# Editing a nanobody against bacterial ribosomal protein uL29

The binder covers a helical surface of uL29, a protein of the bacterial large ribosomal subunit. Leucine, valine, alanine and isoleucine side chains lie there among glutamates, lysines and arginines.

Target sequence: MKASEARNKTVDELREELLNLRREQFNLRMQQGTGQLAKPAQVKVARRAIARIKTVLNEMAKAGNKA

Starting nanobody (VHH): QVQLVESGGGSVQAGGSLRLSCAASGNTDDIFYRGWFRQAPGKEREGVAALRLLSGRTYYADSVKGRFTVSLDNAKNTVYLQMNSLKPEDTALYYCAATTDILIKGRLNEKEYEYWGQGTQVTVSA

Backbone model:
């Protein structure tokens, strides 16, 4: 996910996807810890996607809320 | 720098089955969705099935639900499309596709997909 693409989404869509990614990250980490994860790079993919969504949510909060 | 190669196409009688394969190579680590699309002669390309890689969740066009199944072999970087109960209207050039975008609105919308294969022909005779 690129940060610029994420900004075309609503805050609610981004938060819902963040929850999905965190659940997926947890499942991937469990699989990795038990030696069942065939593609270890997926853990990094989930982490990077979570970071990108958090960055966009923070930028939206600054632009819209004076938080 | 993602290459996708379809295989498994061919000719089959109505009611038959085929399994398509889509092998991915190159820088595939950031791919979030893999999809299958098809284009019949004289028609626009349409979405058939898609797969969210981190969860395994699948999406299907109404016209193929219950007949087609998409699946993934992570070790081979290969996505399959099992096509059962084939009909003449399934005749098309089938493409696999991939995207790095996780927030796509239409999982079967071709405009959301960045990488494409060359296509494999499926012909279903009456």
């Amino acid at each position: 996910m690129k940060a610029s693409e994420a900004r075309n989404k609503t805050v609610d869509e981004l938060r819902e996807e963040l929850l999905n990614l965190r659940r997926e990250q947890f499942n991937l980490r469990m699989q990795q810890g038990t030696g069942q994860l065939a593609k270890p790079a997926q853990v990094k993919v989930a982490r990077r996607a979570i970071a990108r969504i958090k960055t966009v949510l923070n930028e939206m909060a600054k632009a819209g809320n004076k938080a | 720098q993602v290459q996708l190669v379809e295989s498994g196409g061919g000719s089959v009688q109505a009611g038959g089955s085929l399994r398509l394969s889509c092998a991915a190579s190159g820088n595939t680590d950031d791919i979030f969705y893999r999809g299958w699309f098809r284009q019949a002669p004289g028609k626009e390309r349409e979405g058939v099935a898609a797969l969210r890689l981190l969860s395994g969740r699948t999406y299907y066009a109404d016209s193929v639900k219950g007949r087609f199944t998409v699946s993934l072999d992570n070790a081979k970087n290969t996505v399959y499309l099992q096509m059962n109960s084939l009909k003449p209207e399934d005749t098309a050039l089938y493409y696999c596709a991939a995207t790095t975008d996780i927030l796509i609105k239409g999982r079967l919308n071709e405009k959301e997909y960045e990488y494409w294969g060359q296509g494999t022909q499926v012909t279903v005779s009456a």

All structures and outcomes are computed, with each effect inferred by comparing predicted interfaces, and none is measured. Each step edits the parent sequence, meaning the best design so far. Numbering is sequential along each chain, not by an antibody scheme, and edits always refer to the binder.

## Step 1: Arg52→Asn, Leu54→Asp, Ser55→Arg and Asp101→Tyr

In CDR2, binder Arg52 forms salt bridges with target Glu17 and Glu24. Leu54 packs against target Glu24, Gln42 and Ala46, and Ser55 against Glu24. Asp101, in CDR3, has no stable contact.

These edits likely make a far looser binder than the parent sequence, and the model cannot place it with confidence. Removing a positive charge and adding a negative one near the target's glutamates is a plausible cause.

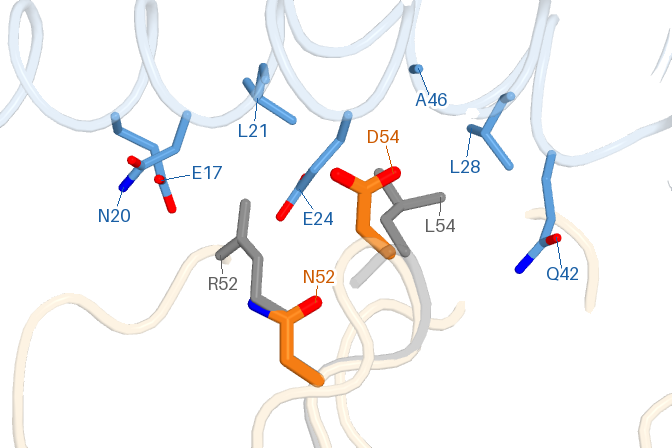
Leu54→Asp and Arg52→Asn are overlaid on the parent's pose near target Glu17, Glu24 and Gln42, with old side chains gray, new ones orange and target residues blue. Only one of the repeated predictions is pictured each time, with dashes for its possible hydrogen bonds; only those that persist from model to model count as bonds in the text.

## Step 2: Asp29→Asn and Ile102→Tyr

Asp29, in CDR1, grazes target Lys39, Ala41 and Val45. Ile102, in CDR3, only brushes target Glu17, Leu21 and Ala49.

The pair is predicted to improve binding and is carried forward. Asn29 remains peripheral, but Tyr102 packs against target Met1, Glu17, Leu21, Ala49 and Ile53, while binder Phe32 reaches target Leu21. Fuller coverage of this largely nonpolar patch probably helps, although neither edit is tested alone.

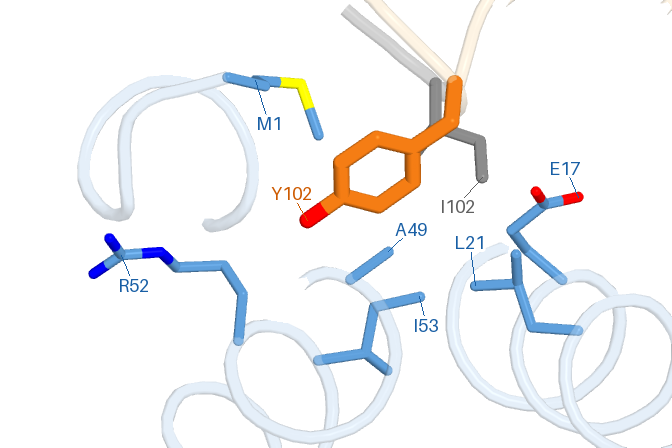
Ile102→Tyr is shown with target Met1, Leu21, Ala49 and Ile53.

## Step 3: Leu54→Val and Tyr102→Leu

Leu54 rests against target Glu24, Gln42 and Ala46, while Tyr102 covers the patch around target Ala49.

Taken together, the edits appear to favor binding in the model, and both enter the parent sequence. The pose shifts. Val54 packs against target Leu21, Glu24, Val45 and Ala46, and its backbone hydrogen-bonds to Gln42. Leu102 settles against target Ala49, Arg52 and Ile53. Binder Asp30 gains packing and a backbone hydrogen bond with target Arg52, while binder Leu53 and Asn77 lose hydrogen bonds. The smaller side chains may let the loops seat more closely.

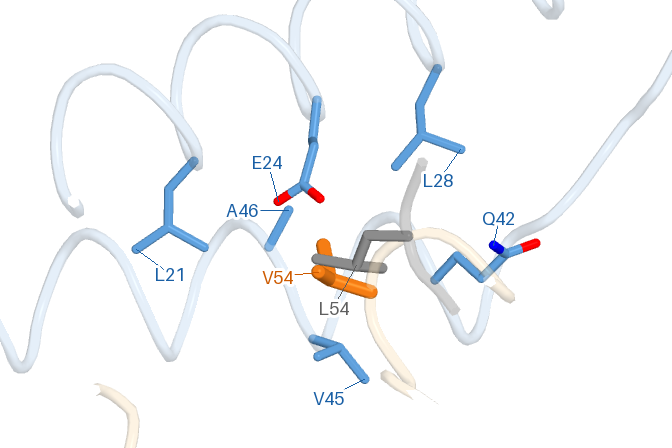
Leu54→Val is shown with target Leu21, Glu24, Gln42, Val45 and Ala46.

## Step 4: Phe32→Ile and Lys105→Arg

Phe32, in CDR1, lies against target Leu21, Val45 and Ala49. Lys105, in CDR3, makes no lasting contact.

The variant behaves in prediction as roughly equivalent to the parent sequence and is not kept. Arg105 forms a salt bridge with target Glu13, and binder Asp30 with target Arg48, but Ile32 only skims the surface. Added charge pairing may offset lost packing.

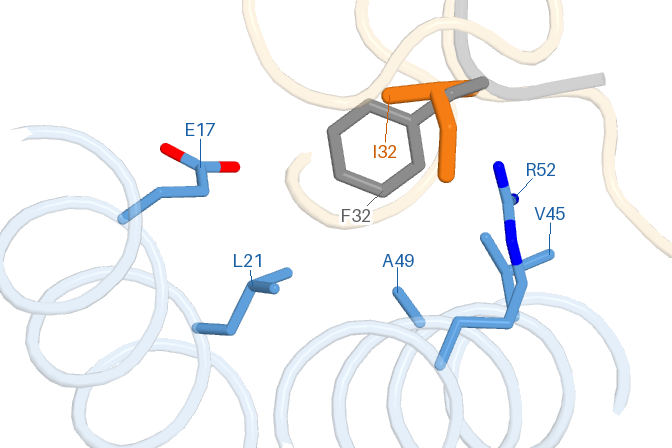
Phe32→Ile is shown with target Leu21, Val45 and Ala49.

## Step 5: Thr100→Lys and Leu102→Phe

In CDR3, the Thr100 backbone hydrogen-bonds to target Arg52, and Leu102 contacts target Ala49, Arg52 and Ile53.

The pair is expected to make a much looser binder. Lys100 keeps the backbone bond, but Phe102 loses target Ala49, and binder Asp30 separates from target Arg52. Lysine may be unwelcome beside that arginine, or the ring may fit this pose poorly.

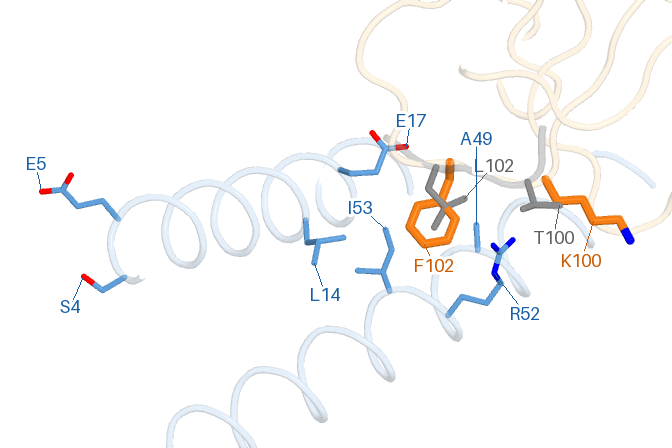
Leu102→Phe and Thr100→Lys are shown with target Ala49, Arg52 and Ile53.

## Step 6: Arg52→Trp and Leu53→Ile

Binder Arg52 pairs with target Glu17 and Glu24, and binder Leu53 touches target Val45.

These edits are predicted to impair binding severely, leaving no reliable pose. Tryptophan cannot replace arginine's charge pairing, which seems a likelier cause than the conservative edit beside it.

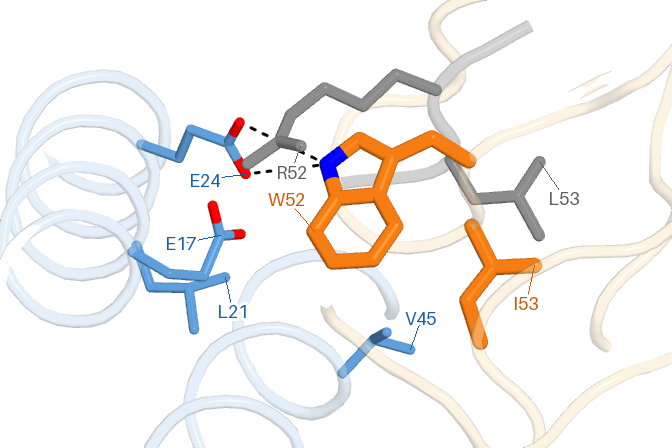
Arg52→Trp and Leu53→Ile are shown with target Glu17, Glu24 and Val45.

## Step 7: Thr100→Leu, Leu102→Phe, Leu103→Ala and Lys105→Ser

In CDR3, Thr100 and Leu102 meet target Arg52, while Lys105 has no steady partner. Leu103 lies along target Lys9, Glu13, Leu14 and Glu17.

As a set, the edits appear to strongly disfavor binding in the model. The pose moves, Leu100 lacks the backbone hydrogen bond, and Phe102 trades target Ala49 for Met1. Ala103 retains only target Lys9, and Ser105 stays unengaged. Alanine is probably too short to cover target Leu14.

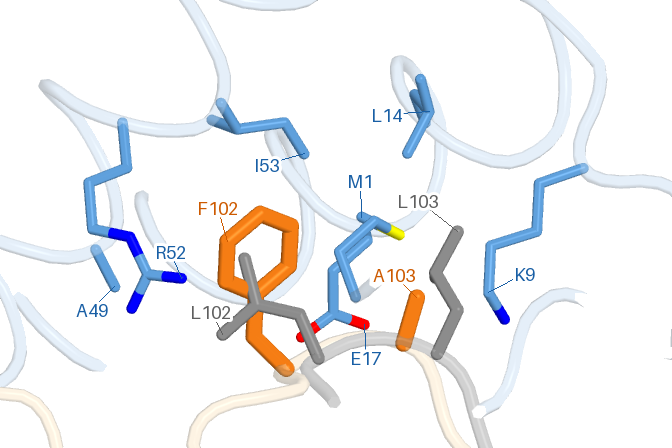
Leu102→Phe and Leu103→Ala are shown with target Lys9, Leu14, Ala49 and Ile53.

## Step 8: Phe32→Leu, Leu53→Val, Ile104→Val and Lys105→Arg

Phe32 covers target Leu21, Val45 and Ala49, and Leu53 touches target Val45. Neither Ile104 nor Lys105 holds a stable contact.

This variant is predicted to be an improved binder and becomes the parent sequence. Leu32 packs against target Ala49. Val53 keeps target Val45 and adds a backbone hydrogen bond to Gln42, Arg105 pairs with target Glu13, and Val104 remains unengaged. Binder Asn29 also reaches target Lys44. The new polar contacts may contribute, but Arg105 brought no net gain in step 4, so credit belongs to the combination.

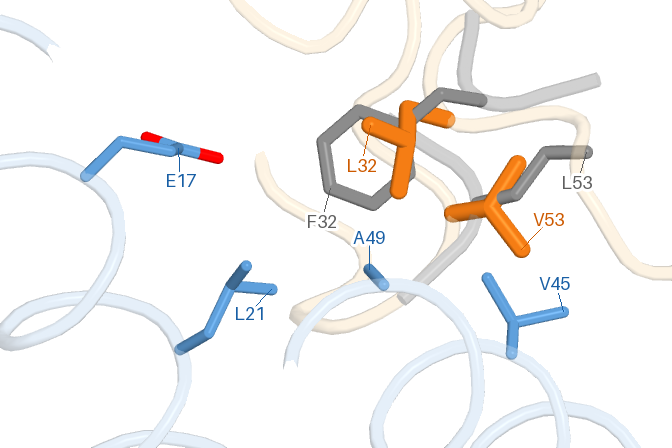
Phe32→Leu and Leu53→Val are shown with target Leu21, Val45 and Ala49.

## Step 9: Arg52→Met, Val53→Ser, Leu102→Tyr and Arg105→Ser

Binder Arg52 and Arg105 pair with target glutamates. Val53 contacts target Gln42 and Val45, and Leu102 occupies the patch by target Ile53.

The edits likely make a far looser binder, for which no dependable pose is computed. Losing both arginines is the most plausible reason, since Tyr102 was accommodated in step 2.

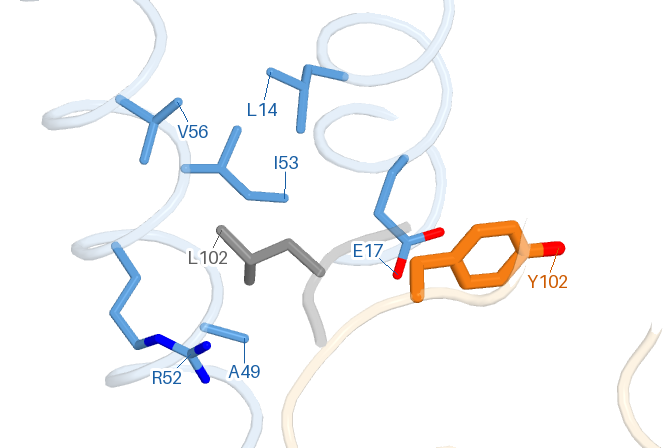
Leu102→Tyr is overlaid on the parent's pose near target Ala49, Arg52 and Ile53.

## Step 10: Ile31→Leu and Ser55→Gly

Ile31, in CDR1, grazes target Val45, and Ser55 rests on target Glu24.

The pair is predicted to impair binding. Leu31 stays marginal. Gly55 gives up target Glu24 and hydrogen-bonds through its backbone to target Gln42, while binder Val53 and Val54 lose their bonds to that residue. Glycine's flexibility may unsettle CDR2.

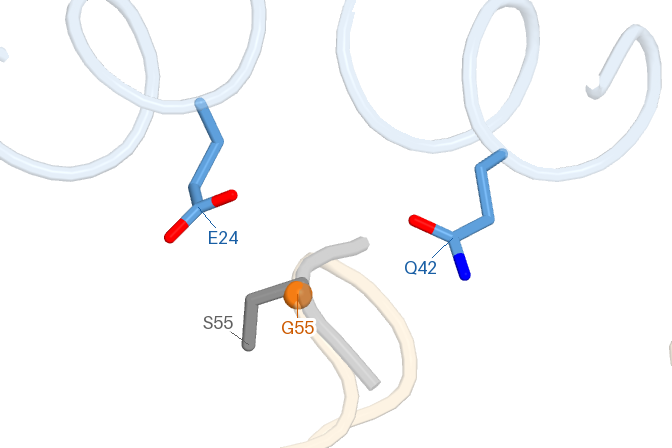
Ser55→Gly is shown with target Glu24 and Gln42.

## Step 11: Leu32→Trp and Leu103→His

Leu32 contacts target Ala49, and Leu103 packs against target Glu13 and Leu14.

Together, the edits appear to disfavor binding heavily in the model. In a shifted pose, Trp32 sits on target Leu21 and Val45. His103 hydrogen-bonds to target Lys9 and Glu17 but leaves Leu14, and binder Asp30 loses target Arg52. The new polar contacts apparently cannot repay the displaced packing.

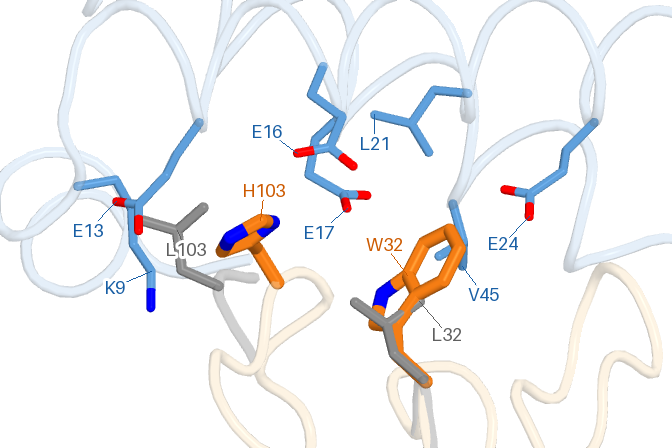
Leu103→His and Leu32→Trp are shown near target Lys9, Glu17, Leu21 and Val45, with the old binder laid onto the new pose.

## Step 12: Leu32→Tyr and Leu103→Ser

The edited leucines sit against target Ala49 and against target Glu13 and Leu14, respectively.

The variant is modelled as a compromised binder. Tyr32 packs against target Glu17, Leu21 and Ala49 and hydrogen-bonds to Glu17, whereas Ser103 hardly reaches target Leu14. Lost nonpolar coverage at binder position 103 may outweigh the tyrosine's additions.

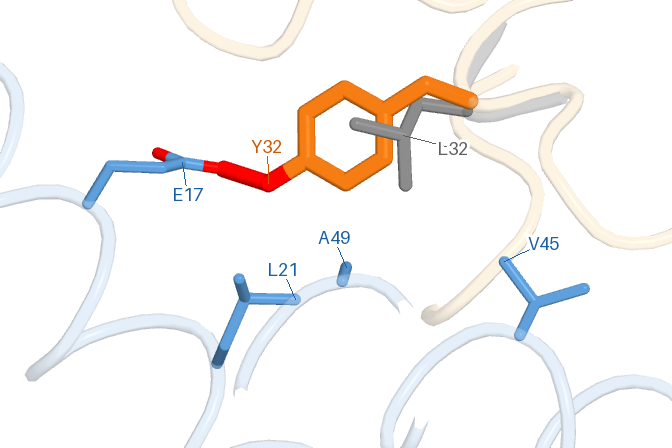
Leu32→Tyr is shown with target Glu17, Leu21 and Ala49.

## Step 13: Leu102→Gln and Arg105→His

Leu102 lies against target Ala49, Arg52 and Ile53, and Arg105 pairs with target Glu13.

These edits are expected to make a much looser binder. Gln102 keeps the same neighbors, His105 merely brushes target Thr10, and the pose shifts, parting binder Asp30 from target Arg52. A polar amide probably suits this patch poorly, and the lost salt bridge may add to the cost.

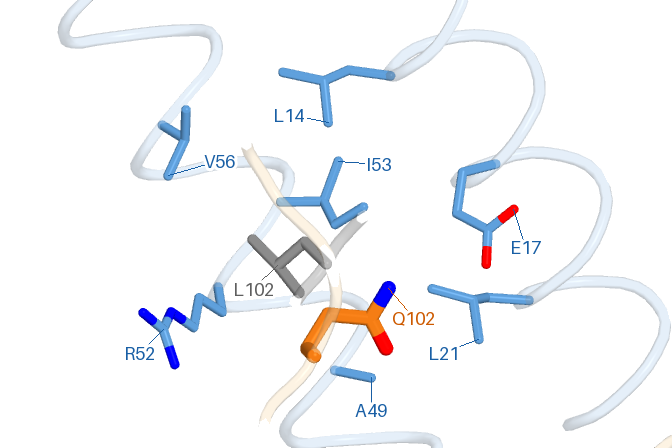
Leu102→Gln is shown with target Ala49, Arg52 and Ile53.

## Step 14: Arg52→Tyr, Val53→His, Leu103→Tyr and Arg105→Asn

Both binder arginines form salt bridges with target glutamates. Val53 meets target Gln42 and Val45, and Leu103 meets target Glu13 and Leu14.

The set is predicted to impair binding greatly. Tyr52 offers only a hydrogen bond to target Glu17, His53 makes glancing contact, Tyr103 leaves target Leu14, and Asn105 has no steady partner. Neutral side chains seem poor substitutes opposite this acidic stretch.

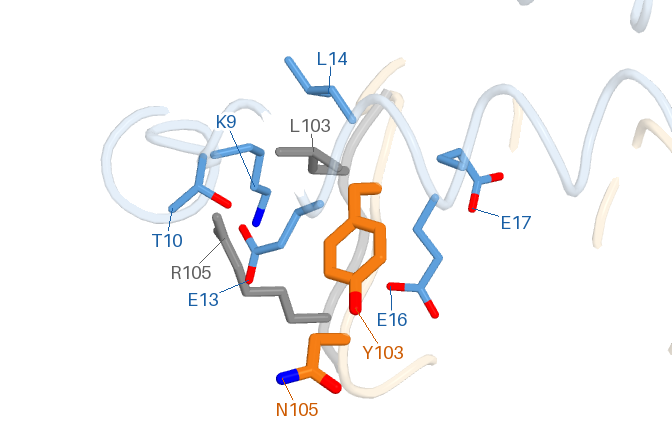
Leu103→Tyr and Arg105→Asn are shown with target Lys9, Glu13 and Leu14.

## Step 15: Ile31→Tyr and Leu103→Tyr

Ile31 skims target Val45, while Leu103 covers target Glu13 and Leu14.

Taken as a pair, the edits appear to disfavor binding in the model. Tyr31 remains marginal. Tyr103 packs against target Lys9 and Glu13 and hydrogen-bonds to Glu16, again abandoning Leu14. Binder Asp101 pairs with target Lys9, but binder Glu114 approaches target Glu5. That repulsion and the lost leucine contact may explain the decline.

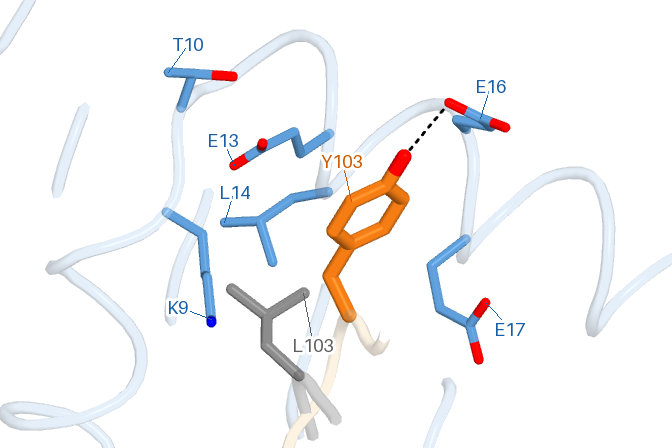
Leu103→Tyr is shown with target Lys9, Glu13, Leu14 and Glu16.

## Step 16: Val53→Phe and Thr100→Glu

Val53 touches target Val45 and makes a backbone hydrogen bond to Gln42. Thr100 makes one to target Arg52.

The variant is computed to bind about as well as the parent sequence, which is retained. Phe53 spreads over target Ala41, Gln42 and Val45, Glu100 keeps the backbone bond, and binder Asp30 forms a salt bridge with target Arg52. Binder positions 53 and 54 lose their hydrogen bonds to target Gln42, perhaps cancelling these gains.

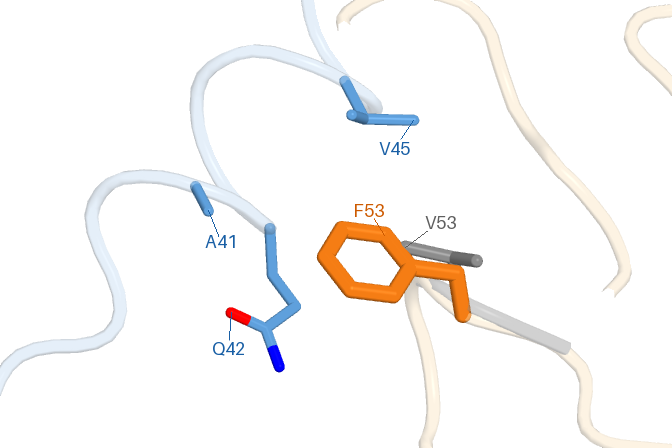
Val53→Phe is shown with target Ala41, Gln42 and Val45.

## Step 17: Asn29→Leu, Val54→Phe, Leu103→Tyr and Arg105→Lys

Asn29 touches target Lys44, and Val54 nestles among target Leu21, Glu24, Val45 and Ala46. Leu103 and Arg105 both meet target Glu13.

The edits likely yield a far looser binder in the model. Lys105 preserves the salt bridge, Leu29 moves to target Ala41 and Val45, and Phe54 extends to target Leu28. However, the pose shifts, Tyr103 leaves target Leu14, and binder Asp30 and Leu32 lose target Arg52 and Ala49, respectively. The added bulk may push CDR1 out of position.

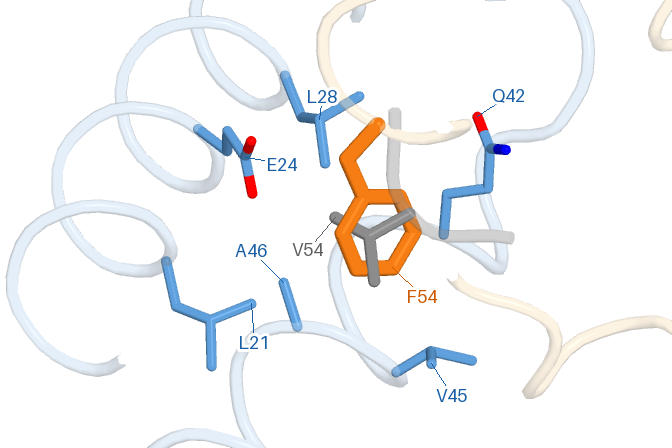
Val54→Phe is shown with target Leu21, Glu24, Leu28, Val45 and Ala46.

## Step 18: Leu32→Phe and Arg52→Tyr

Leu32 packs against target Ala49, and binder Arg52 bridges target Glu17 and Glu24.

The pair is predicted to impair binding severely, and the pose becomes uncertain. Because earlier parents carried Phe32, losing the arginine is the more probable cause.

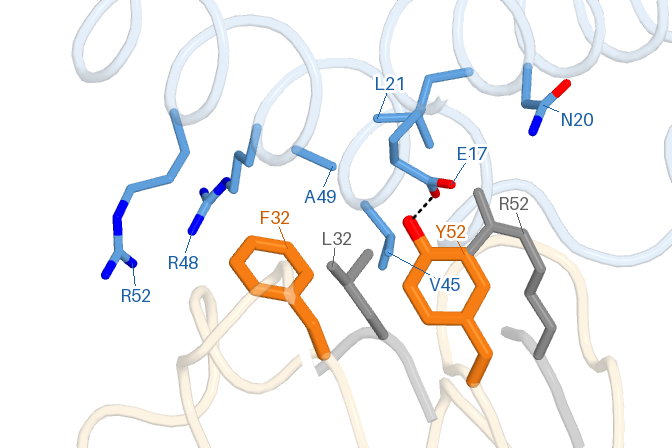
Arg52→Tyr and Leu32→Phe are shown with target Glu17, Leu21, Val45 and Ala49.

## Step 19: Asn29→Leu and Val53→Thr

Asn29 rests against target Lys44, and Val53 contacts target Gln42 and Val45.

Taken together, the edits appear roughly binding-neutral in prediction and are not kept. Thr53, shaped much like valine, preserves its contacts. Leu29 adds target Arg48, while binder Asp30 loses target Arg52, possibly an even trade.

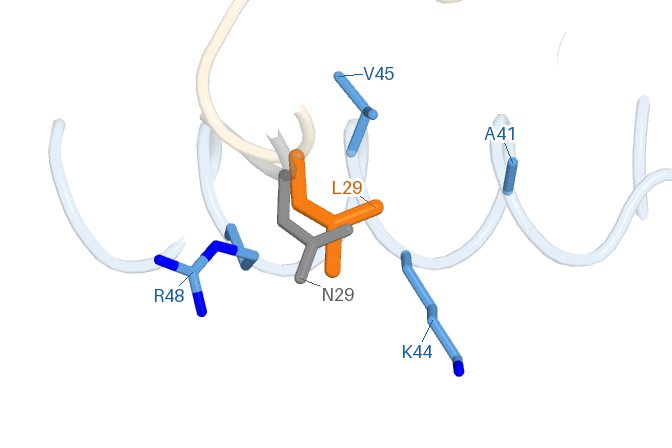
Asn29→Leu is shown with target Lys44 and Arg48.

## The resulting design

The best design is the step 8 variant, which has a confidently modelled interface and is predicted to bind far better than the starting nanobody. It carries Asp29→Asn, Phe32→Leu, Leu53→Val, Leu54→Val, Ile102→Leu, Ile104→Val and Lys105→Arg.

Final sequence: QVQLVESGGGSVQAGGSLRLSCAASGNTNDILYRGWFRQAPGKEREGVAALRVVSGRTYYADSVKGRFTVSLDNAKNTVYLQMNSLKPEDTALYYCAATTDLLVRGRLNEKEYEYWGQGTQVTVSA

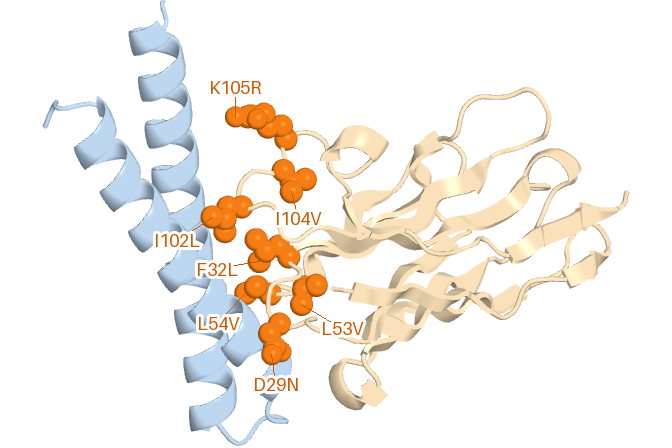
The final complex is shown with the target pale blue, the binder pale orange and side chains that differ from the start as orange spheres.

## What this target wants from a binder

The predictions favor positive charge opposite the target's glutamates, above all binder Arg52 against target Glu17 and Glu24. Every variant lacking it fares far worse. Binder Arg105 adds a pairing with target Glu13, and Asp30 complements target Arg48.

For packing, they favor modest aliphatic side chains: Val54 among target Leu21, Val45 and Ala46, Leu32 on target Ala49, Leu102 by target Ala49 and Ile53, and Leu103 on target Leu14. Backbone hydrogen bonds to target Gln42 and Arg52 complete the interface. Binder positions 29 and 53 seem more tolerant.

The predictions argue against replacing binder Arg52 or Leu103, and against Gly55, Gln102, and an acidic or aromatic residue at position 54. Since all edits come in groups, these preferences are inferences. Extra contacts tend to bring no predicted benefit when they displace existing ones.